Client: How does a nanobody grip a helical surface where lysines and glutamates lie among alanines, methionines and isoleucines? My target is a phage tail assembly protein from Lachnospiraceae.

Target sequence: MANMNFDFNKIQRSFFKTTLKDGRELVVKMPMKKTFEKITAAQEMDLEEMSVADAMDTLGAICAEVLSNNLNKEKITMKYMTDNYDTEEMGEFIKGFMNFVKGVKADPN

Starting nanobody: EVQLVESGGGLVQPGRSLTLSCAASGFTVSGRYMGWYRQAPGKQRELVAAILGSYIEYADSVKGRFTISRDNAKNSIYLQMNSLRPEDTALYYCAIIRYVFGVPPSASDVIYWGQGTQVTVSS

Modelled complex:
Amino acid sequence: MANMNFDFNKIQRSFFKTTLKDGRELVVKMPMKKTFEKITAAQEMDLEEMSVADAMDTLGAICAEVLSNNLNKEKITMKYMTDNYDTEEMGEFIKGFMNFVKGVKADPN
Amino acid sequence: EVQLVESGGGLVQPGRSLTLSCAASGFTVSGRYMGWYRQAPGKQRELVAAILGSYIEYADSVKGRFTISRDNAKNSIYLQMNSLRPEDTALYYCAIIRYVFGVPPSASDVIYWGQGTQVTVSS
């Protein structure tokens, strides 16, 4: 039985790199529990029952929350997302990020 | 046509319990962000509790005393209010809420309001 020192500050992290249309590169962090639960629950929303504007605002808010959780602490607003991205782009981003989060196997130290 | 019908309000003594019900039609409650707001005399409408799927959020003033729940078969949400205090006296509204991040949803985030049901806590 080997002795191990586990240091939460030295964990080798998985990251999700995103390039925005304005050229910014963000390293998006794994969401904490509350944020993950809220984003996961939001995927259960029935977008087809919403107006197009409400559906766009919903997707924009989710994307902004995910992207604003980045190593550079850059804030991405819902307005920026809805002004520059359509529903297909935002939907694919959310799907890709959630697949990354669910598919990433933590690499224990 | 979207409708939200609140019921269960009334006059109760401090320390007692009350259950509010919100029957929804025109949409499925499980697919929407929904909640309870309240407006005390002379105050703005404030969030009490919100539910989206399994995600639940409470105002700090009601945590541990109030419980929001959803019954998909009855297409309804509920607010169980325990240990009622005079400061809980308000008109309580069921609401459909747009998704927001970073903060609890404010009254400006409500898409559709019910008519409200009065709760009065008084000796």

Consultant: It has to cover nonpolar surface while leaving charged groups access to water or a partner. Every structure and change in binding discussed here is computed, not measured.

Client: Binder T28, in CDR1, only grazes target E49. Hypothetically, would T28H make binding worse or better?

Consultant: Better, by prediction, so this mutant becomes the incumbent, the design to build on and beat. H28 hydrogen-bonds to E49, including through the backbone, which probably steadies CDR1 against the target loop.

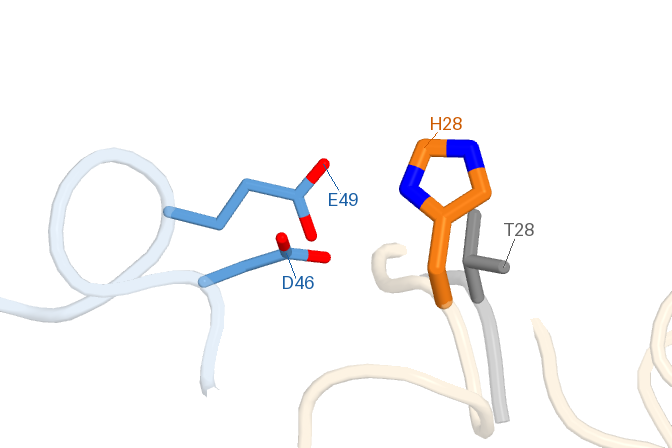
T28H is shown near target D46 and E49, with the old side chain gray, the new one orange and target residues blue. Here and below, any dashes link polar atoms that lie close in one sampled model; the discussion ignores those that don't recur across predictions.

Client: Binder F101, in CDR3, rests against target A64 and E65. Say what F101K does to the interaction.

Consultant: It loosens the predicted interaction greatly, and the incumbent stays. No reliable pose emerges, but a flexible cation may be a poor substitute for ring packing, even beside a glutamate.

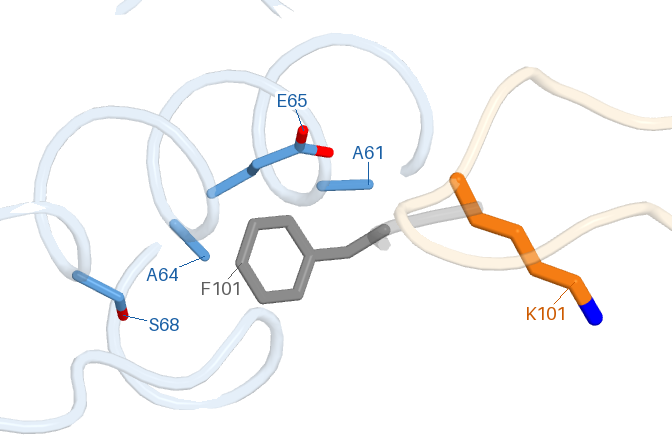
F101K is shown with target A61, A64, E65 and S68.

Client: Binder G31 in CDR1 hydrogen-bonds to target D46, backbone to backbone, while L52 in CDR2 covers target A41, A42 and M45. Is G31D+L52N bad news?

Consultant: Yes, predicted binding suffers badly, and the pose is uncertain. An acid near D46 or an amide on a nonpolar patch could each be responsible.

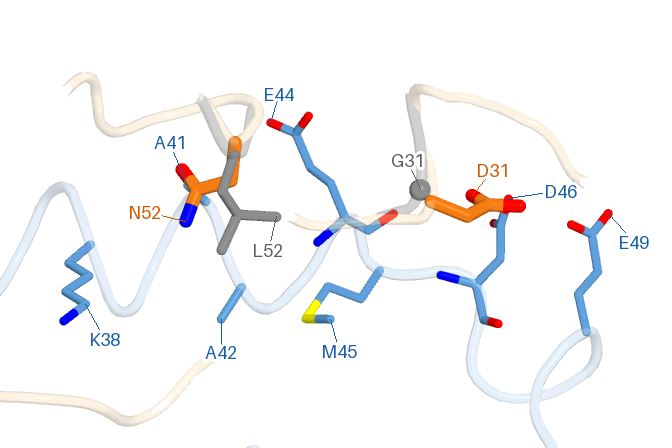
G31D+L52N is laid onto the incumbent's pose near target A41, A42, M45 and D46.

Client: Binder Y55 in CDR2 lies against target K34 and K38, and I111 in CDR3 brushes target D54. Would Y55F+I111A bind worse or better?

Consultant: Better in the model, and both mutations carry forward. F55 adds target E37 to its packing, while A111 makes no lasting contact. A plain ring may suit the hydrocarbon stems of these charged residues, though neither mutation can be credited alone.

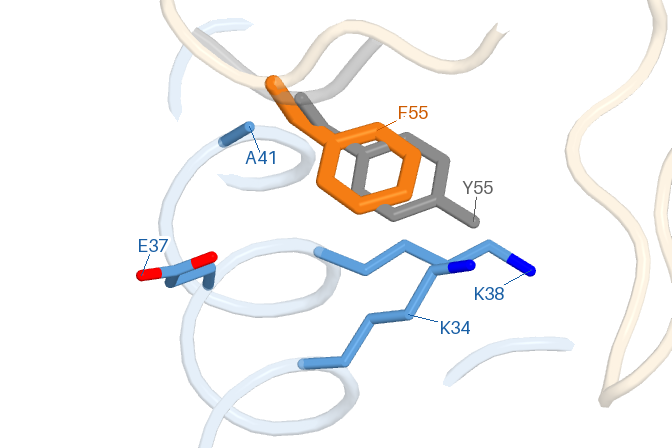
Y55F is shown with target K34, E37 and K38.

Client: What does L52W do, given the leucine's seat on target A41, A42 and M45?

Consultant: It loosens the modelled interaction sharply. Tryptophan also reaches target K38 and T58, but the pose shifts. Despite new contacts elsewhere, binder H28 and G31 lose their hydrogen bonds to the target loop, suggesting that the bulk displaces CDR1.

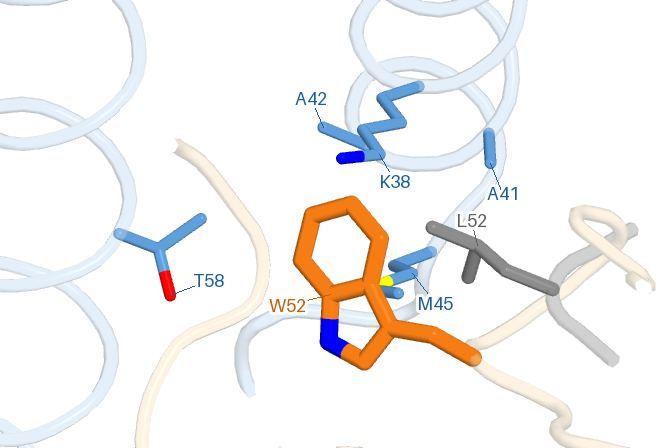
L52W is shown with target K38, A41, A42, M45 and T58.

Client: The incumbent's F101 touches target A64, E65 and S68. Frankly, is F101W bad news?

Consultant: Yes, predicted binding suffers. Of those partners W101 keeps only E65, so the larger ring seems to fit less well.

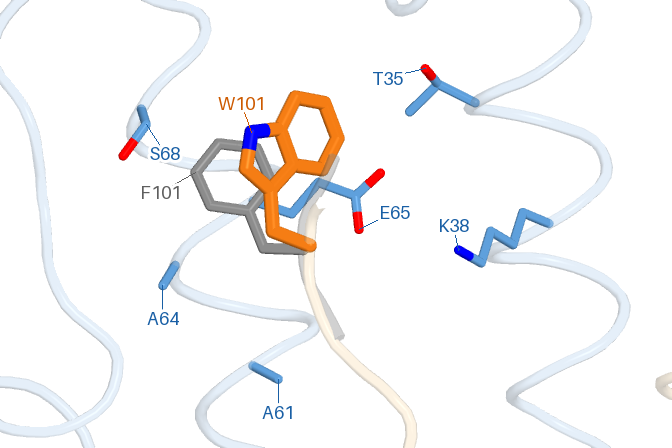
F101W is shown with target A64, E65 and S68.

Client: Binder H28 hydrogen-bonds to target E49, and G31 to target D46. Would H28K+G31S be worse or better?

Consultant: Far worse, by prediction. K28 hardly meets E49, S31 touches D46 without the backbone bond, and binder Y99 leaves target M45. An opposite charge near E49 apparently cannot repay the lost hydrogen bonds.

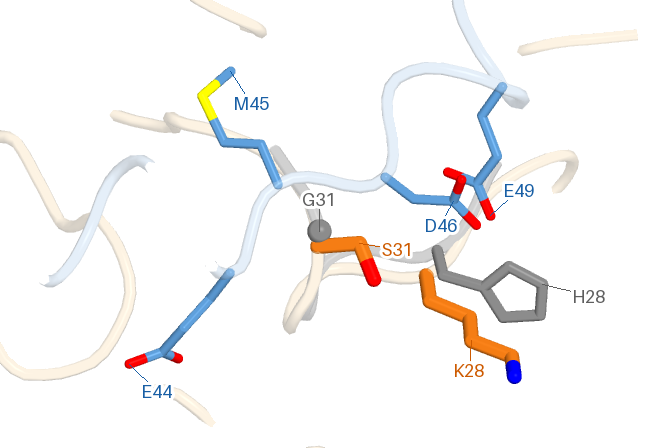
H28K+G31S is shown with target M45, D46 and E49.

Client: Say what F101L does, replacing the ring against target A64, E65 and S68.

Consultant: It loosens the computed interaction. L101 retains only E65, and binder Y99 loses its hydrogen bond to that residue. Being hydrophobic does not appear to be enough here.

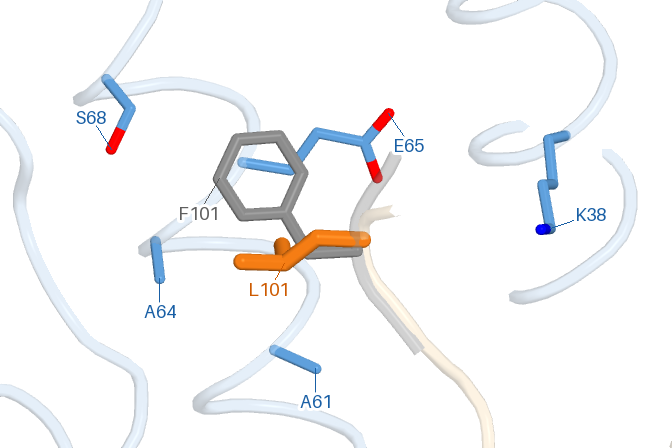
F101L is shown with target A64, E65 and S68.

Client: Binder G31 bonds to target D46, and its neighbour R32 leans on target M50. Is G31F+R32N bad news?

Consultant: Yes, expected binding falls steeply. With no trustworthy pose, I can only suspect crowding at the glycine's position or lost packing on M50.

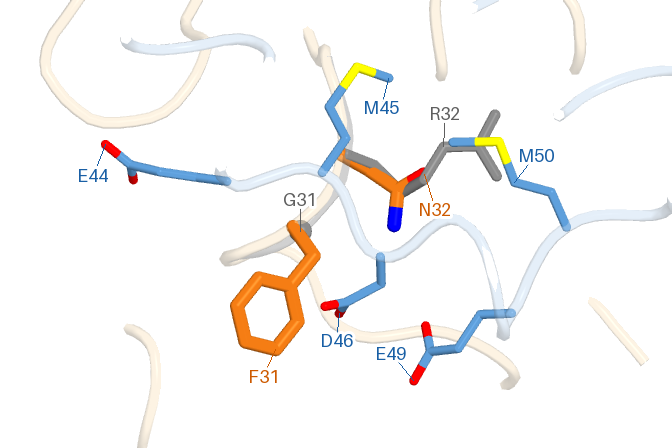
G31F+R32N is laid onto the incumbent's pose near target D46 and M50.

Client: G31Y+L52I alters the binder's partners for target D46 and for the A41, A42 and M45 patch. Worse or better?

Consultant: Much worse in the prediction, with no dependable pose. Replacing glycine with tyrosine is the more drastic change, but isoleucine's different branching could also matter.

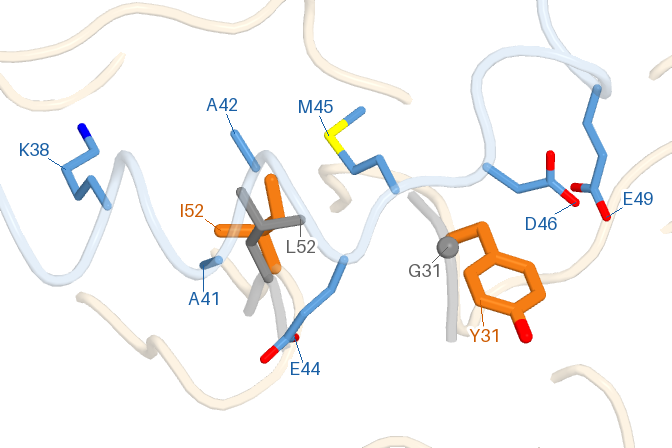
G31Y+L52I is shown with target A41, A42, M45 and D46.

Client: Binder Y99 in CDR3 contacts target K38, A42, M45, A61 and I62, and hydrogen-bonds to E65. What does Y99L do?

Consultant: It tightens the predicted interaction, giving a new incumbent. L99 keeps A42, A61 and I62. Binder Y33 now hydrogen-bonds to target K38, and both Y33 and F101 press against that lysine. The smaller side chain may let its neighbours settle closer, outweighing the lost bond.

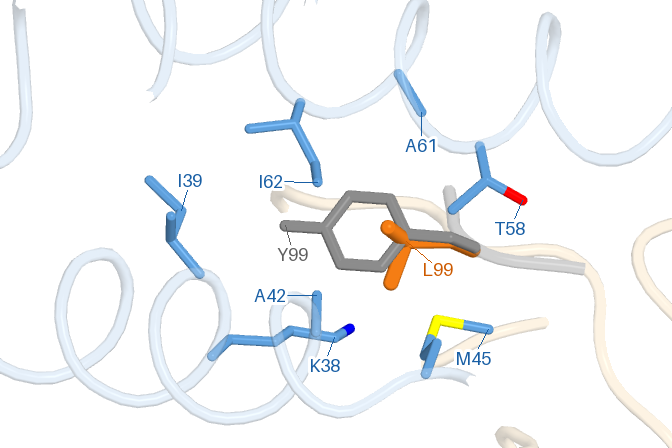
Y99L is shown with target K38, A42, A61 and I62.

Client: Binder F101 now sits among target K38, I39, A61, I62 and E65, with R32 still on target M50. Is R32L+F101M bad news?

Consultant: Yes, modelled binding drops. L32 has no stable contact, and M101 misses both isoleucines. Either loss of packing could explain it.

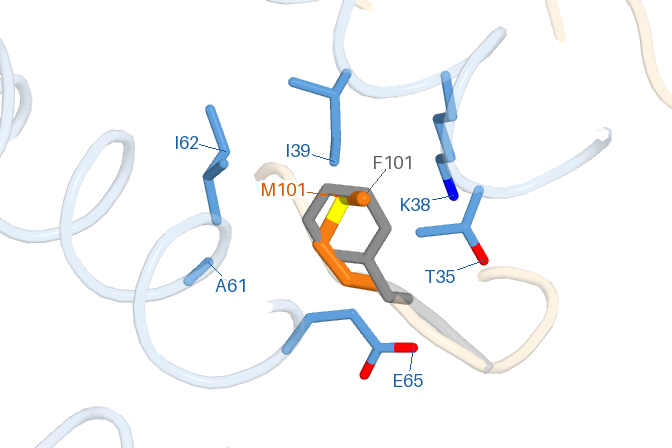
F101M is shown with target K38, I39, A61, I62 and E65.

Client: Would R32Y alone, at that contact with target M50, be worse or better?

Consultant: Worse, as computed. Tyrosine still lies against M50, so the contacts do not explain the preference for arginine.

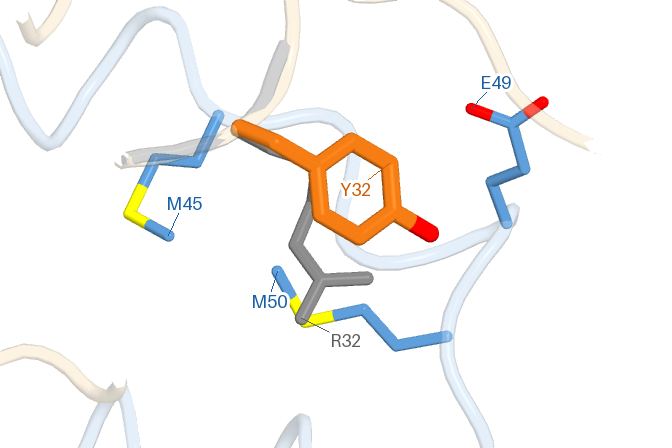
R32Y is shown with target M45, E49 and M50.

Client: Binder V100 makes a backbone hydrogen bond to target K38, beside F101 and its contacts around target I39 and I62. Say what V100Q+F101A does.

Consultant: It loosens the predicted interaction severely. Q100 keeps the bond and reaches target M78, but A101 touches only target A64. Binder G102 gains a backbone bond to target E65, while Y33 lets go of K38 and H28 loses its packing against target E49. Removing the ring is a plausible cause, though glutamine may contribute.

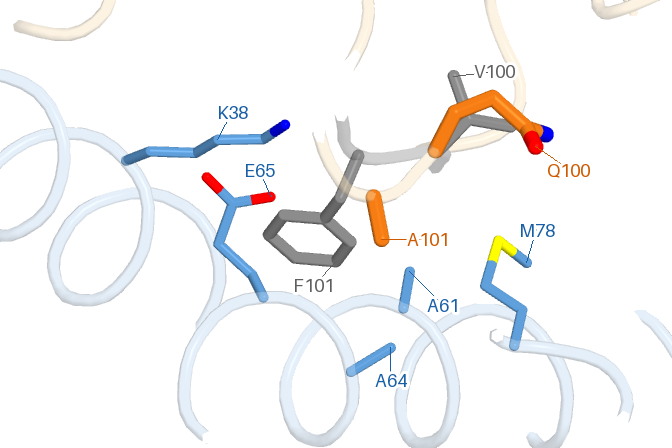
V100Q+F101A is shown near target K38, A64, E65 and M78, with the old binder laid onto the new pose.

Client: With binder L99 in place and F101 against target K38, I39, A61, I62 and E65, is F101W bad news?

Consultant: Yes, predicted binding suffers in this setting too. W101 keeps all the same partners, so the contacts offer no explanation.

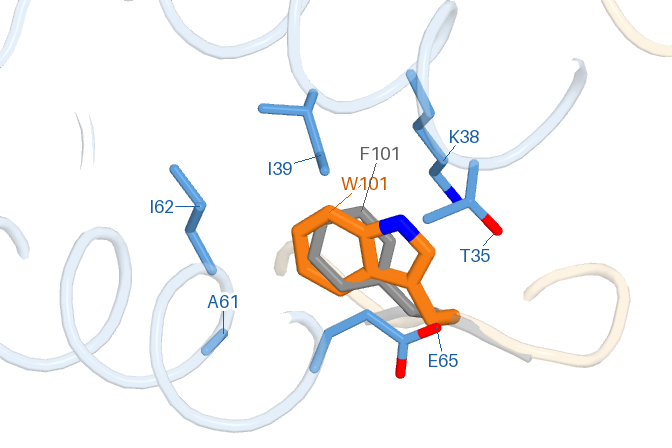
F101W is shown with target K38, I39, A61, I62 and E65.

Client: Binder G31 bonds to target D46, and F55 spans target K34, E37 and K38. Would G31S+F55Y be worse or better?

Consultant: Worse, by prediction. Y55 keeps those partners, but S31 trades the backbone bond for packing against target M45 and D46, and binder L99 loses target A42. That points toward serine without isolating it.

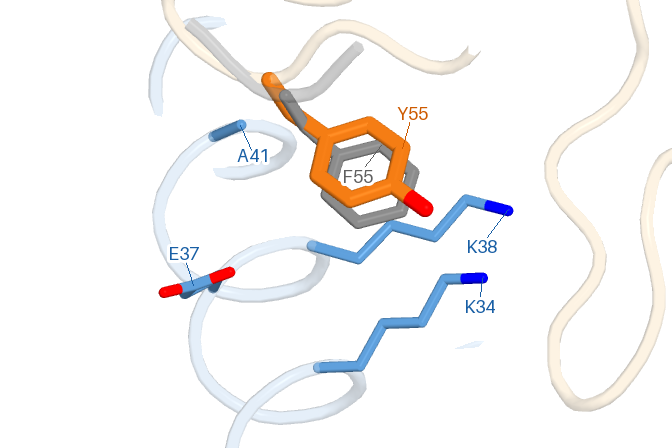
F55Y is shown with target K34, E37 and K38.

Client: What does H28T+G31S do, where the binder hydrogen-bonds to target E49 and D46?

Consultant: It loosens the modelled interaction. T28 still hydrogen-bonds to E49 and S31 touches D46, but both positions lose their backbone bonds, and binder L99 slips off target A42. CDR1 is probably less firmly anchored.

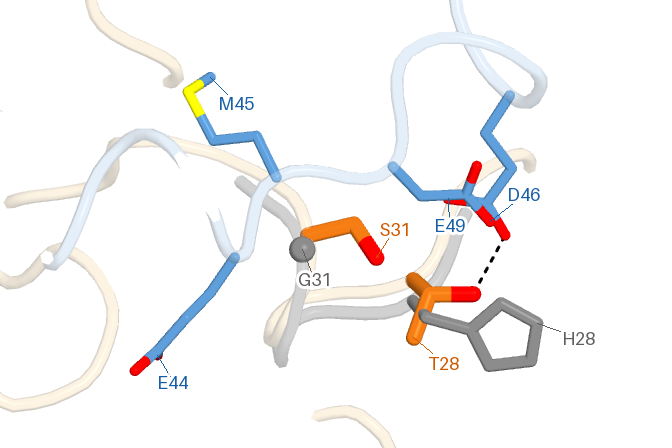
H28T+G31S is shown with target D46 and E49.

Client: Which design comes out best overall?

Consultant: The incumbent carrying T28H+Y55F+Y99L+I111A. It is predicted to bind far better than the start, and its interface is modelled with confidence.

Final sequence: EVQLVESGGGLVQPGRSLTLSCAASGFHVSGRYMGWYRQAPGKQRELVAAILGSFIEYADSVKGRFTISRDNAKNSIYLQMNSLRPEDTALYYCAIIRLVFGVPPSASDVAYWGQGTQVTVSS

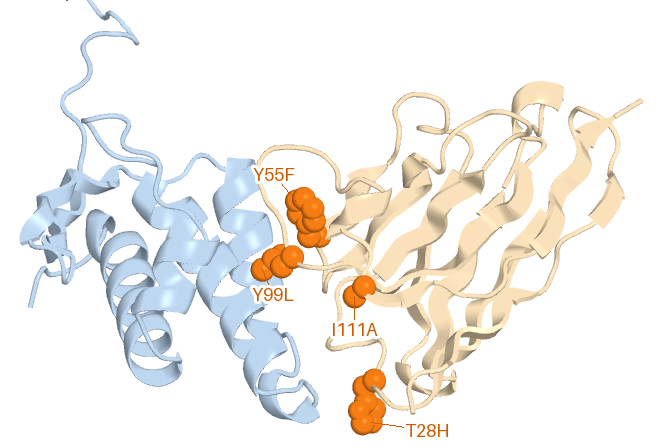
The whole final complex has the target in pale blue, the binder in pale orange and the side chains that differ from the start as orange spheres.

Client: So what does this target want from a binder?

Consultant: On the helices, the predictions favor nonpolar side chains of the right size: leucine at binder 52 over target A41, A42 and M45, leucine at 99 over target A42, A61 and I62, and phenylalanine at 101 beside target I39 and I62. Phenylalanine also appears to suit binder 55, though it changes only in paired mutations. Around this core, target K38 takes hydrogen bonds from binder Y33 and V100, and target K34 forms a salt bridge with binder E57.

At the target loop, they favor binder H28 for E49, R32 for M50, and G31 for the backbone bond to D46. Every mutant replacing that glycine fares worse, although each carries a second mutation. They argue against tryptophan at binder 52, tyrosine at 32 or 99, and a charged, aliphatic or larger side chain at 101. Extra contacts from one bulky residue seem a poor trade when its neighbours lose theirs.